Q: The target is a carrier domain-containing protein from Spirochaetota.

Target sequence: MNPSEKDIEQFIIIRDIISKVTKINKDEIMINSRLYEELKVDPFYSAEIKLLIEEAFHVAINDIEVMNVANIRDIIEIVNEYLQSPDSDFD

Starting nanobody, numbered sequentially along the chain: QVQLVESGGGVVQPGRSLRLSCAASGSLSDVYVMGWYRQAPGKQRELVASIDSVFDITNYADSVKGRFTISRDNSKNTMYLQMNSLKPEDTAVYYCYAKELTPVDLSVLRYTDYWGQGTQVTVSS

Modelled complex:
């Protein structure tokens, strides 16, 4: 599998999670769309989105890392870091 | 469904250029990768160039780097392959290709590949 293809898959999965939770139309959500400033994602949904991403990719993401997420590209970078180091523990 | 129609093939002398076009139609919202493959007589089909719509990353076969350029015009749903400095080794049927990735469930994707019918490129003196 081509590495860019894996990243494309991750984008699709993450975008659809965000769309389902927030009701934002998935066609409005791009890789560099700013989640809070442009898409107006209510931070109230952040915990549910994180949980669903953790479930989808079988990872446990540190809450501090998600505080600085601006877009889906940032989320993909975080997920890939955990997938390459699955036994990392930040608590 | 996705339909792909190639055009722009032909017979040219070595060192000349051609531009291939691939017009895409149908339900394109889940098409994330497009590209060109080629197949010479007696050889396997090989990737020539690809581009994705998420990261805008392009990929080229080593044999065409610096000579071929893939591009797209989203307003026309058309992809192009500019082929410069053509060589006899570039002689092949060129196929437009698209990859659709459709969510089936929250974390499960279905892959569907679409192919054009091909356009012949012949480079001979």
């Amino acid at each position: 599998m081509n590495p860019s293809e894996k990243d494309i898959e991750q984008f699709i999965i993450i975008r659809d999670i965000i769309s389902k939770v927030t009701k934002i139309n998935k066609d409005e959500i791009m890789i560099n769309s700013r989640l809070y400033e442009e898409l107006k994602v209510d931070p109230f949904y952040s915990a549910e989105i994180k949980l669903l991403i953790e479930e989808a990719f079988h990872v446990a993401i540190n809450d501090i890392e998600v505080m600085n997420v601006a877009n889906i590209r940032d989320i993909i970078e975080i997920v890939n870091e955990y997938l390459q180091s699955p036994d990392s523990d930040f608590d | 469904q996705v339909q792909l129609v190639e055009s722009g093939g032909g017979v040219v002398q070595p060192g000349r250029s051609l531009r291939l076009s691939c017009a895409a139609s149908g339900s394109l919202s889940d098409v994330y990768v497009m590209g060109w493959y080629r197949q010479a007589p007696g050889k396997q089909r090989e990737l020539v160039a690809s581009i994705d719509s998420v990261f805008d990353i392009t990929n080229y076969a080593d044999s065409v780097k610096g000579r071929f350029t893939i591009s797209r015009d989203n307003s026309k749903n058309t992809m192009y392959l500019q082929m410069n400095s053509l060589k006899p080794e570039d002689t092949a049927v060129y196929y437009c290709y698209a990859k659709e990735l459709t969510p089936v469930d929250l974390s499960v994707l279905r892959y569907t590949d679409y192919w054009g019918q091909g356009t012949q490129v012949t480079v001979s003196s």

A: The structures and binding effects discussed here are all computed, not measured.

Q: What does the first round's swap, V54F in the binder's CDR2, do?

A: The design is predicted to bind far worse. Val54 sits against the target's Ile8, Phe11 and Ile31, whereas phenylalanine yields no reliable bound model. The ring may be too bulky for this hydrophobic spot, and the starting design remains the baseline.

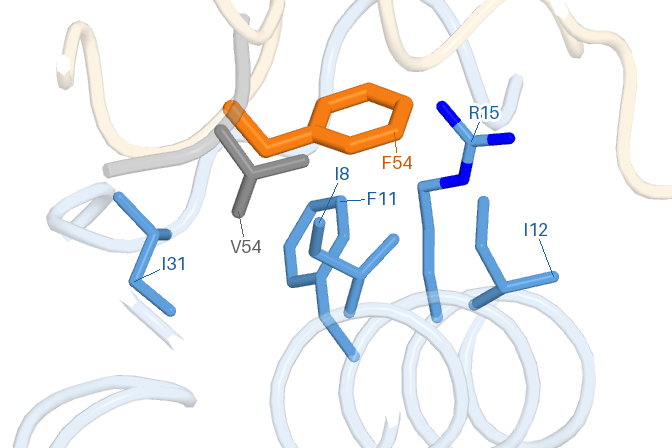
V54F near the target's Ile8, Phe11 and Ile31, with the old side chain gray, the new one orange and target residues blue. Here and below, any dashes link polar atoms that lie close in one sampled model; the text goes by what most predictions agree on, which may be fewer bonds.

Q: And F55A, next door?

A: It is predicted to bind worse, so Phe55 stays. The ring lies against the target's Asp7, Ile8 and Ile31, while alanine only grazes Arg73, probably leaving that surface uncovered. The binder's Tyr32 also loses its contacts with the target's Ile12 and Arg15, though other contacts form, including a salt bridge from binder Asp30 to that arginine.

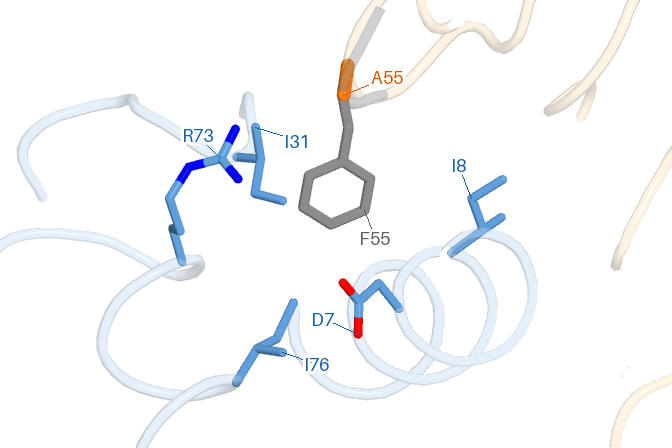
F55A with the target's Asp7, Ile8, Ile31 and Arg73.

Q: How does Y111R in CDR3 fare?

A: Binding is predicted to be better, and Arg111 enters the baseline. Tyrosine rests against the target's Glu9 and hydrogen-bonds to it; arginine forms a salt bridge instead. A positive charge plausibly suits this acidic stretch of helix better than a neutral hydroxyl.

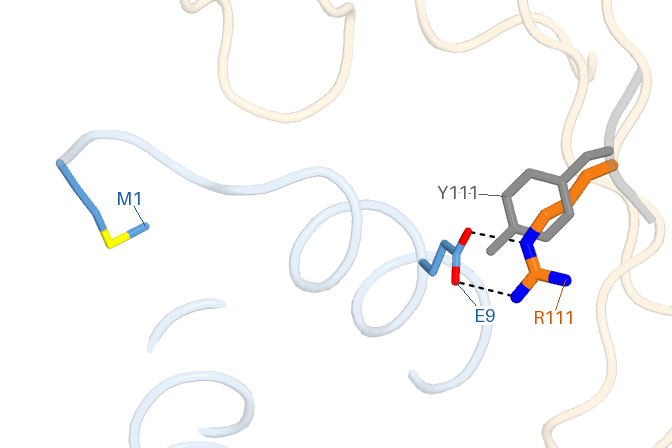
Y111R with the target's Met1 and Glu9.

Q: What about Y32N in CDR1?

A: This design is predicted to bind far worse and is dropped. Tyr32 touches the target's Ile12 and Arg15 and hydrogen-bonds to the latter. Asparagine is shorter and lacks the ring, but with no dependable placement of the binder, its contacts are unknown.

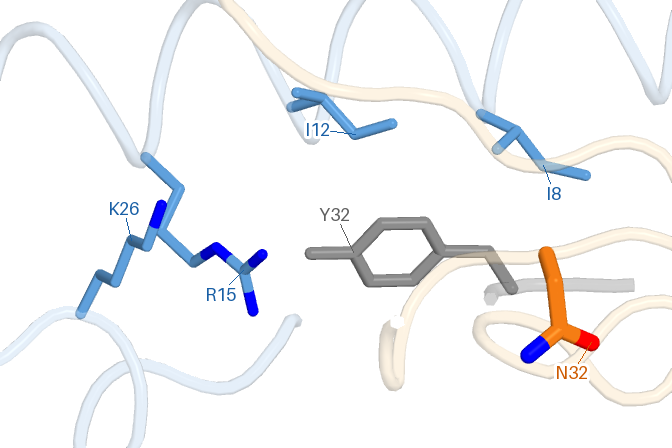
Y32N with the target's Ile8, Ile12 and Arg15.

Q: Does L109I in CDR3 change anything?

A: Predicted binding is about the same, and Leu109 stays. Leucine contacts the target's Glu9 and Ile13; isoleucine keeps both and adds Ile12. Some packing appears elsewhere, while the salt bridge from binder Asp30 to target Lys26 disappears. Either hydrophobic isomer seems to fit.

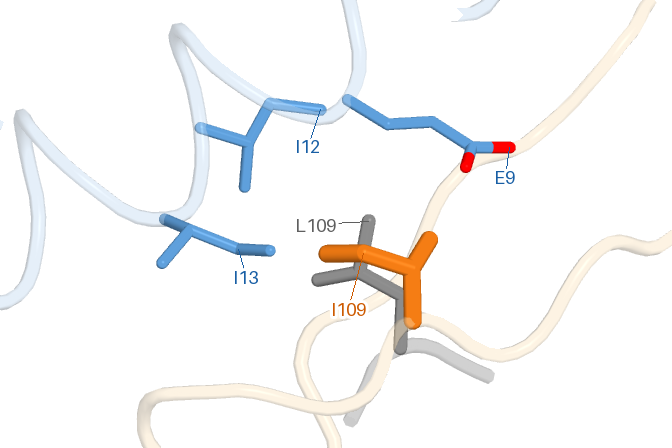
L109I with the target's Glu9, Ile12 and Ile13.

Q: Back at binder position 32, what happens with Y32D?

A: The design is predicted to bind worse, so tyrosine is kept. Aspartate still touches the target's Ile12 but loses the packing and hydrogen bond with Arg15, despite its complementary charge. Together with asparagine, this suggests that a short polar group cannot replace tyrosine's reach and surface.

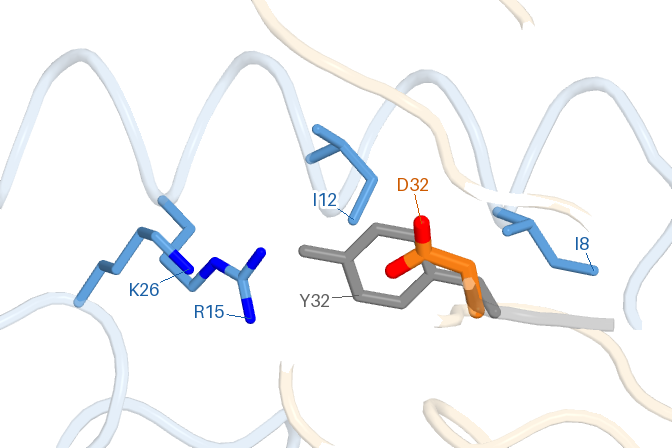
Y32D with the target's Ile12 and Arg15.

Q: What comes of D52E in CDR2?

A: It is predicted to bind better and becomes the baseline. Both acids contact the target's Ile8, so the local contacts do not explain the gain. CDR1 changes its hold: Ser29 gains a backbone hydrogen bond with target Arg15 and a hydrogen bond with target Asp27, Asp30 forms a salt bridge with Arg15, and Tyr32 lets go of Ile12 and Arg15. The longer side chain may shift how the binder sits.

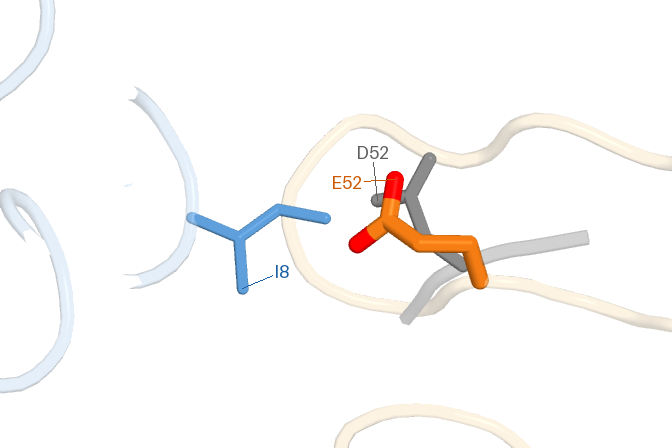
D52E with the target's Ile8.

Q: How does S29Y in CDR1 turn out?

A: Binding is predicted to be far worse, and Ser29 stays. Tyrosine lies against the target's Lys26 and Asp27 and hydrogen-bonds to the Asp27 backbone, but serine's link to Arg15 is gone. A large ring may keep the loop from settling as it does with serine.

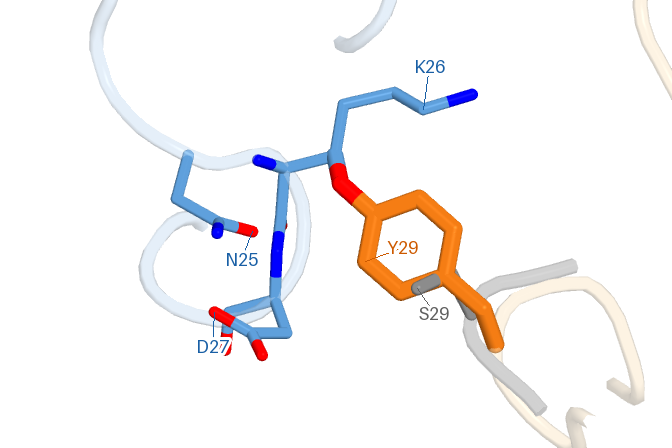
S29Y with the target's Asn25, Lys26 and Asp27.

Q: And a round combining S29N with L109N?

A: The pair is predicted to bind far worse and is discarded. Ser29 bonds to the target's Arg15 and Asp27, and Leu109 covers its Glu9 and Ile13, but the double variant has no trustworthy bound structure. A polar amide could be a poor partner for Ile13, though neither swap can be blamed alone.

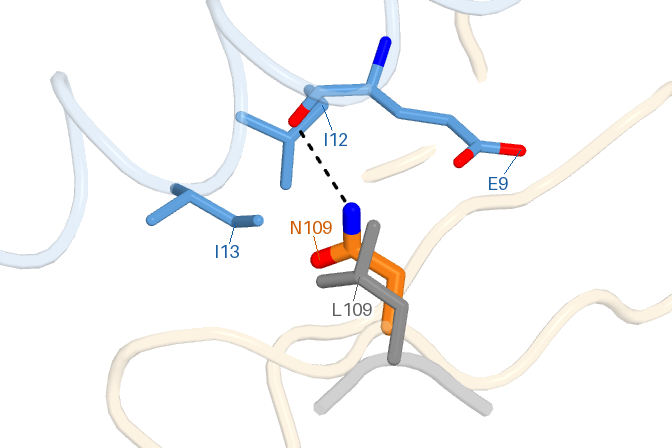
L109N with the target's Glu9, Ile12 and Ile13.

Q: What does L101F do in CDR3?

A: The design is predicted to bind worse, so Leu101 remains. Leucine touches the target's Ile12, while phenylalanine spreads across Glu5, Ile8, Glu9 and Ile12. Meanwhile, the CDR1 changes seen with D52E reverse: Ser29 and Asp30 lose the bonds they gained, and Tyr32 regains its contacts. The larger ring may displace the binder at a cost exceeding the extra packing.

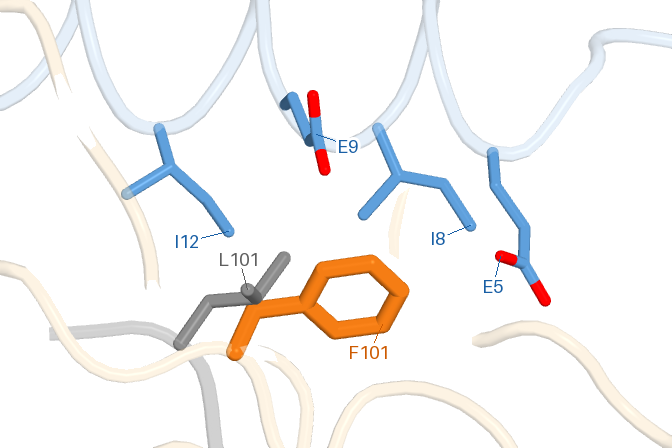
L101F with the target's Glu5, Ile8, Glu9 and Ile12.

Q: And L106I, further along that loop?

A: Predicted binding is essentially unchanged, and the baseline keeps leucine. Both side chains nestle against the target's Ile17, Glu55 and Ala56, so the position of the branch seems to matter little.

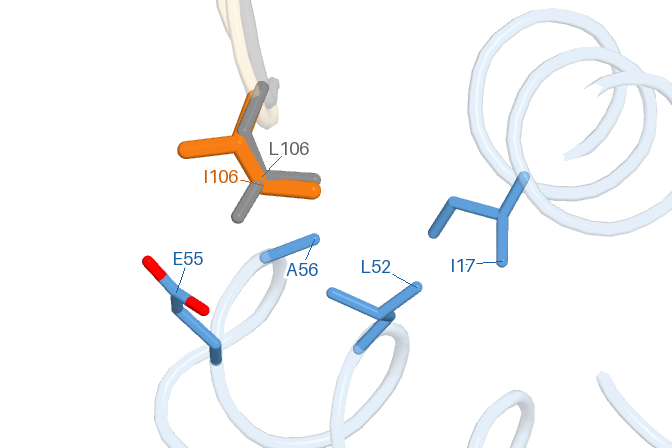
L106I with the target's Ile17, Leu52, Glu55 and Ala56.

Q: What about D105E together with S107G, both in CDR3?

A: Together they are predicted to bind better, and both join the baseline. Neither acid at position 105 holds a stable contact with the target. Ser107 rests on the target's Ala56, whereas glycine only brushes Ile13 and Ala56, and the neighboring binder Leu106 now reaches target Leu52. Glycine's flexibility might let the loop seat more closely, but the swaps' contributions cannot be separated.

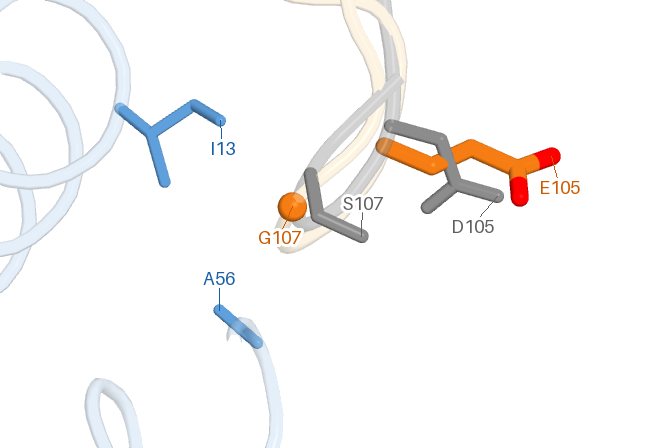
S107G and D105E, with the target's Ile13 and Ala56.

Q: How do D30Q in CDR1 and R111K in CDR3 fare together?

A: This combination is predicted to bind far worse and is set aside. Lysine preserves Arg111's packing and salt bridge with the target's Glu9. Glutamine gives up Asp30's salt bridge with target Lys26 and hardly meets that residue. The lost charge pair is the likelier cause, although this round does not isolate it.

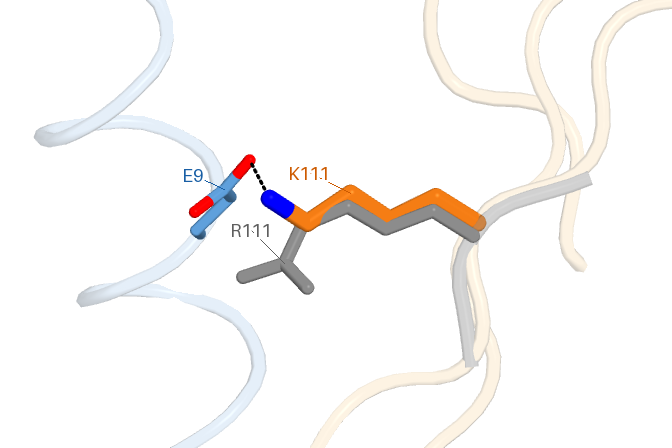
R111K with the target's Glu9.

Q: Returning to CDR2, what does F55W give?

A: It is predicted to bind about as well as the baseline, which keeps Phe55. Both rings cover the target's Pro3, Asp7, Ile8 and Ile31, with tryptophan trading Arg73 for Ile76. The binder's Tyr32 and Arg111 gain polar links to target Glu5, while its Val54 loses target Ile8. There appears to be room for a larger ring, but no benefit.

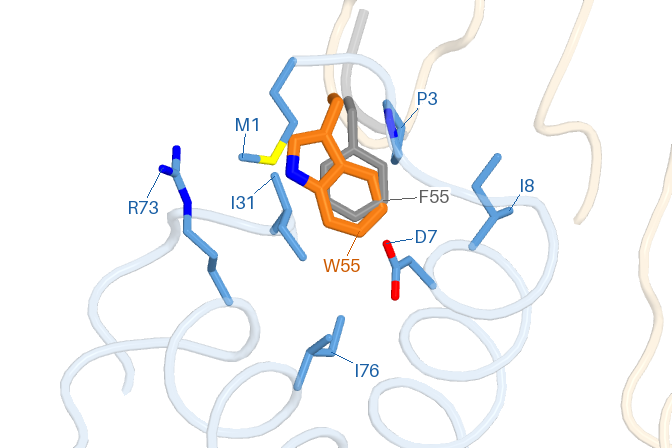
F55W with the target's Pro3, Asp7, Ile8, Ile31, Arg73 and Ile76.

Q: What happens with K99R in CDR3?

A: The design is predicted to bind far worse, so Lys99 stays. Arginine keeps the salt bridge with the target's Glu5 and adds packing there. However, target Glu9 loses both its salt bridge with binder Arg111 and its contact with binder Leu101. The bulkier charged group may disturb its neighbors in the loop.

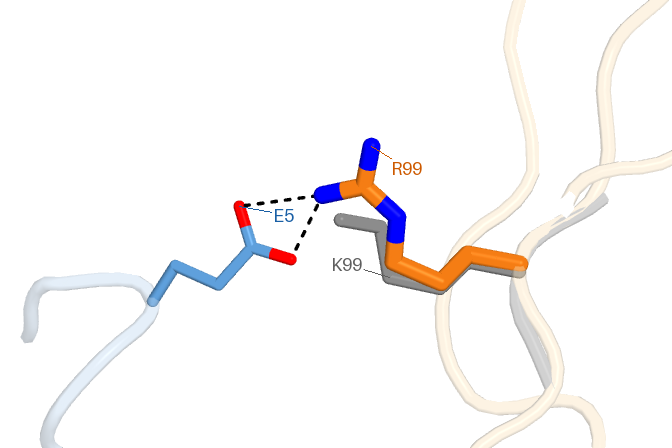
K99R with the target's Glu5.

Q: And V54I in CDR2?

A: Predicted binding holds roughly level, and valine is retained. Val54 contacts the target's Ile8 and Phe11; isoleucine shifts to Phe11 and Ile12. Binder Arg111 gains a salt bridge with target Glu5, while binder Leu101 loses target Glu9. The site apparently accepts an extra carbon, though not phenylalanine's ring.

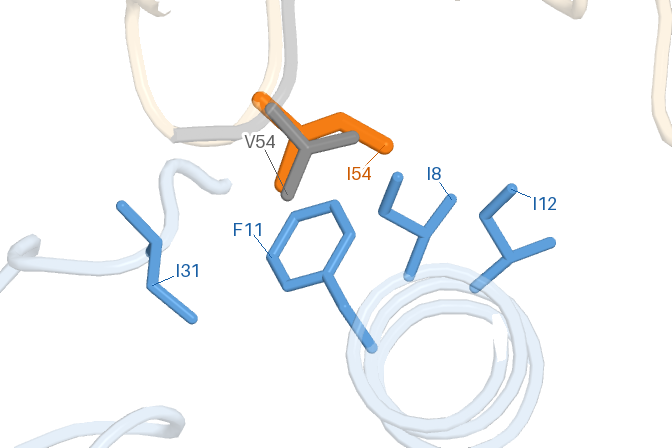
V54I with the target's Ile8, Phe11, Ile12 and Ile31.

Q: What does F55Y do?

A: It is predicted to bind much like the baseline and is not carried forward. Tyrosine matches phenylalanine's contacts with the target's Pro3, Asp7, Ile8, Ile31 and Arg73, and binder Tyr32 gains a hydrogen bond to target Glu5. The added hydroxyl forms no hydrogen bond of its own with the target.

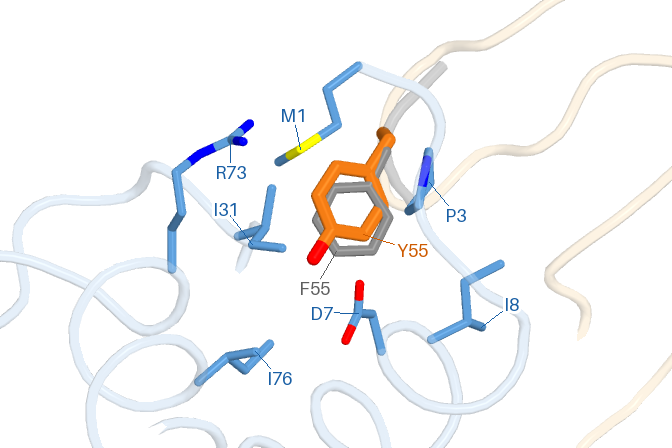
F55Y with the target's Pro3, Asp7, Ile8, Ile31 and Arg73.

Q: And F55H?

A: No real change in binding is predicted, and Phe55 stays. Of phenylalanine's partners on the target, histidine keeps only Ile8, so broad coverage seems dispensable. Every ring tried here touches Ile8 and alanine does not, suggesting that this is the contact that matters.

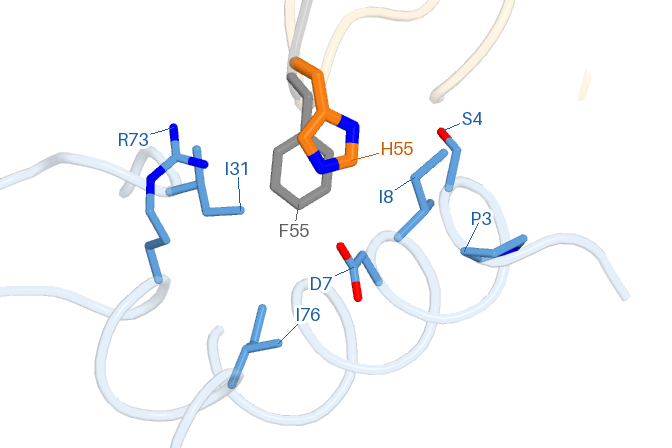
F55H with the target's Pro3, Asp7, Ile8 and Ile31.

Q: How does D30T in CDR1 fare?

A: Binding is predicted to be far worse, and Asp30 is kept. Its salt bridge with the target's Lys26 vanishes, and neutral threonine finds no lasting contact. This lone swap supports the inference that a negative charge matters here, consistent with the round containing D30Q.

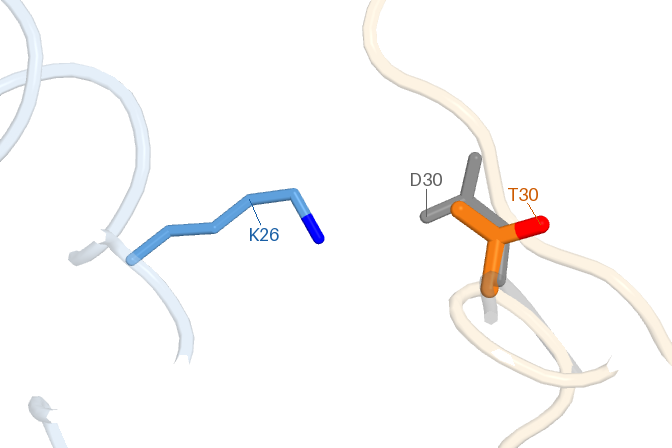
D30T with the target's Lys26.

Q: Which design is best overall?

A: The one carrying D52E, D105E, S107G and Y111R. It is predicted to bind far better than the starting nanobody, and its interface is modelled with confidence.

Final sequence: QVQLVESGGGVVQPGRSLRLSCAASGSLSDVYVMGWYRQAPGKQRELVASIESVFDITNYADSVKGRFTISRDNSKNTMYLQMNSLKPEDTAVYYCYAKELTPVELGVLRRTDYWGQGTQVTVSS

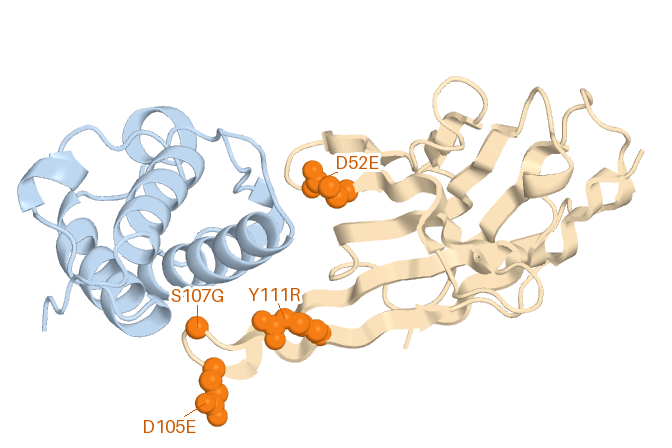
The final complex, with the target pale blue, the binder pale orange and the side chains that differ from the start as orange spheres.

Q: What does this target want from a binder?

A: The predictions favor hydrophobic cover along the target helix bearing Ile8, Phe11, Ile12 and Ile13, with matching charges around it. On the binder, that means valine or isoleucine at 54, an aromatic ring at 55 reaching target Ile8, leucine at 101 and leucine or isoleucine at 109. Pro103 also lies on this helix, though it is never varied. Leucine or isoleucine at 106 extends the cover to the target's Ile17 and Ala56.

For polar contacts, they favor the binder's Asp30 facing target Lys26, Tyr32 facing Arg15, Lys99 facing Glu5 and Arg111 facing Glu9. Glu52 and the pairing of Glu105 with Gly107 are also preferred, perhaps for how they seat the loops.

They disfavor bulky rings at binder positions 29, 54 and 101, short polar residues at 32, alanine at 55, a neutral residue at 30 and arginine at 99. A swap that adds contacts or preserves charge can still lower predicted binding, seemingly when it disrupts bonds elsewhere.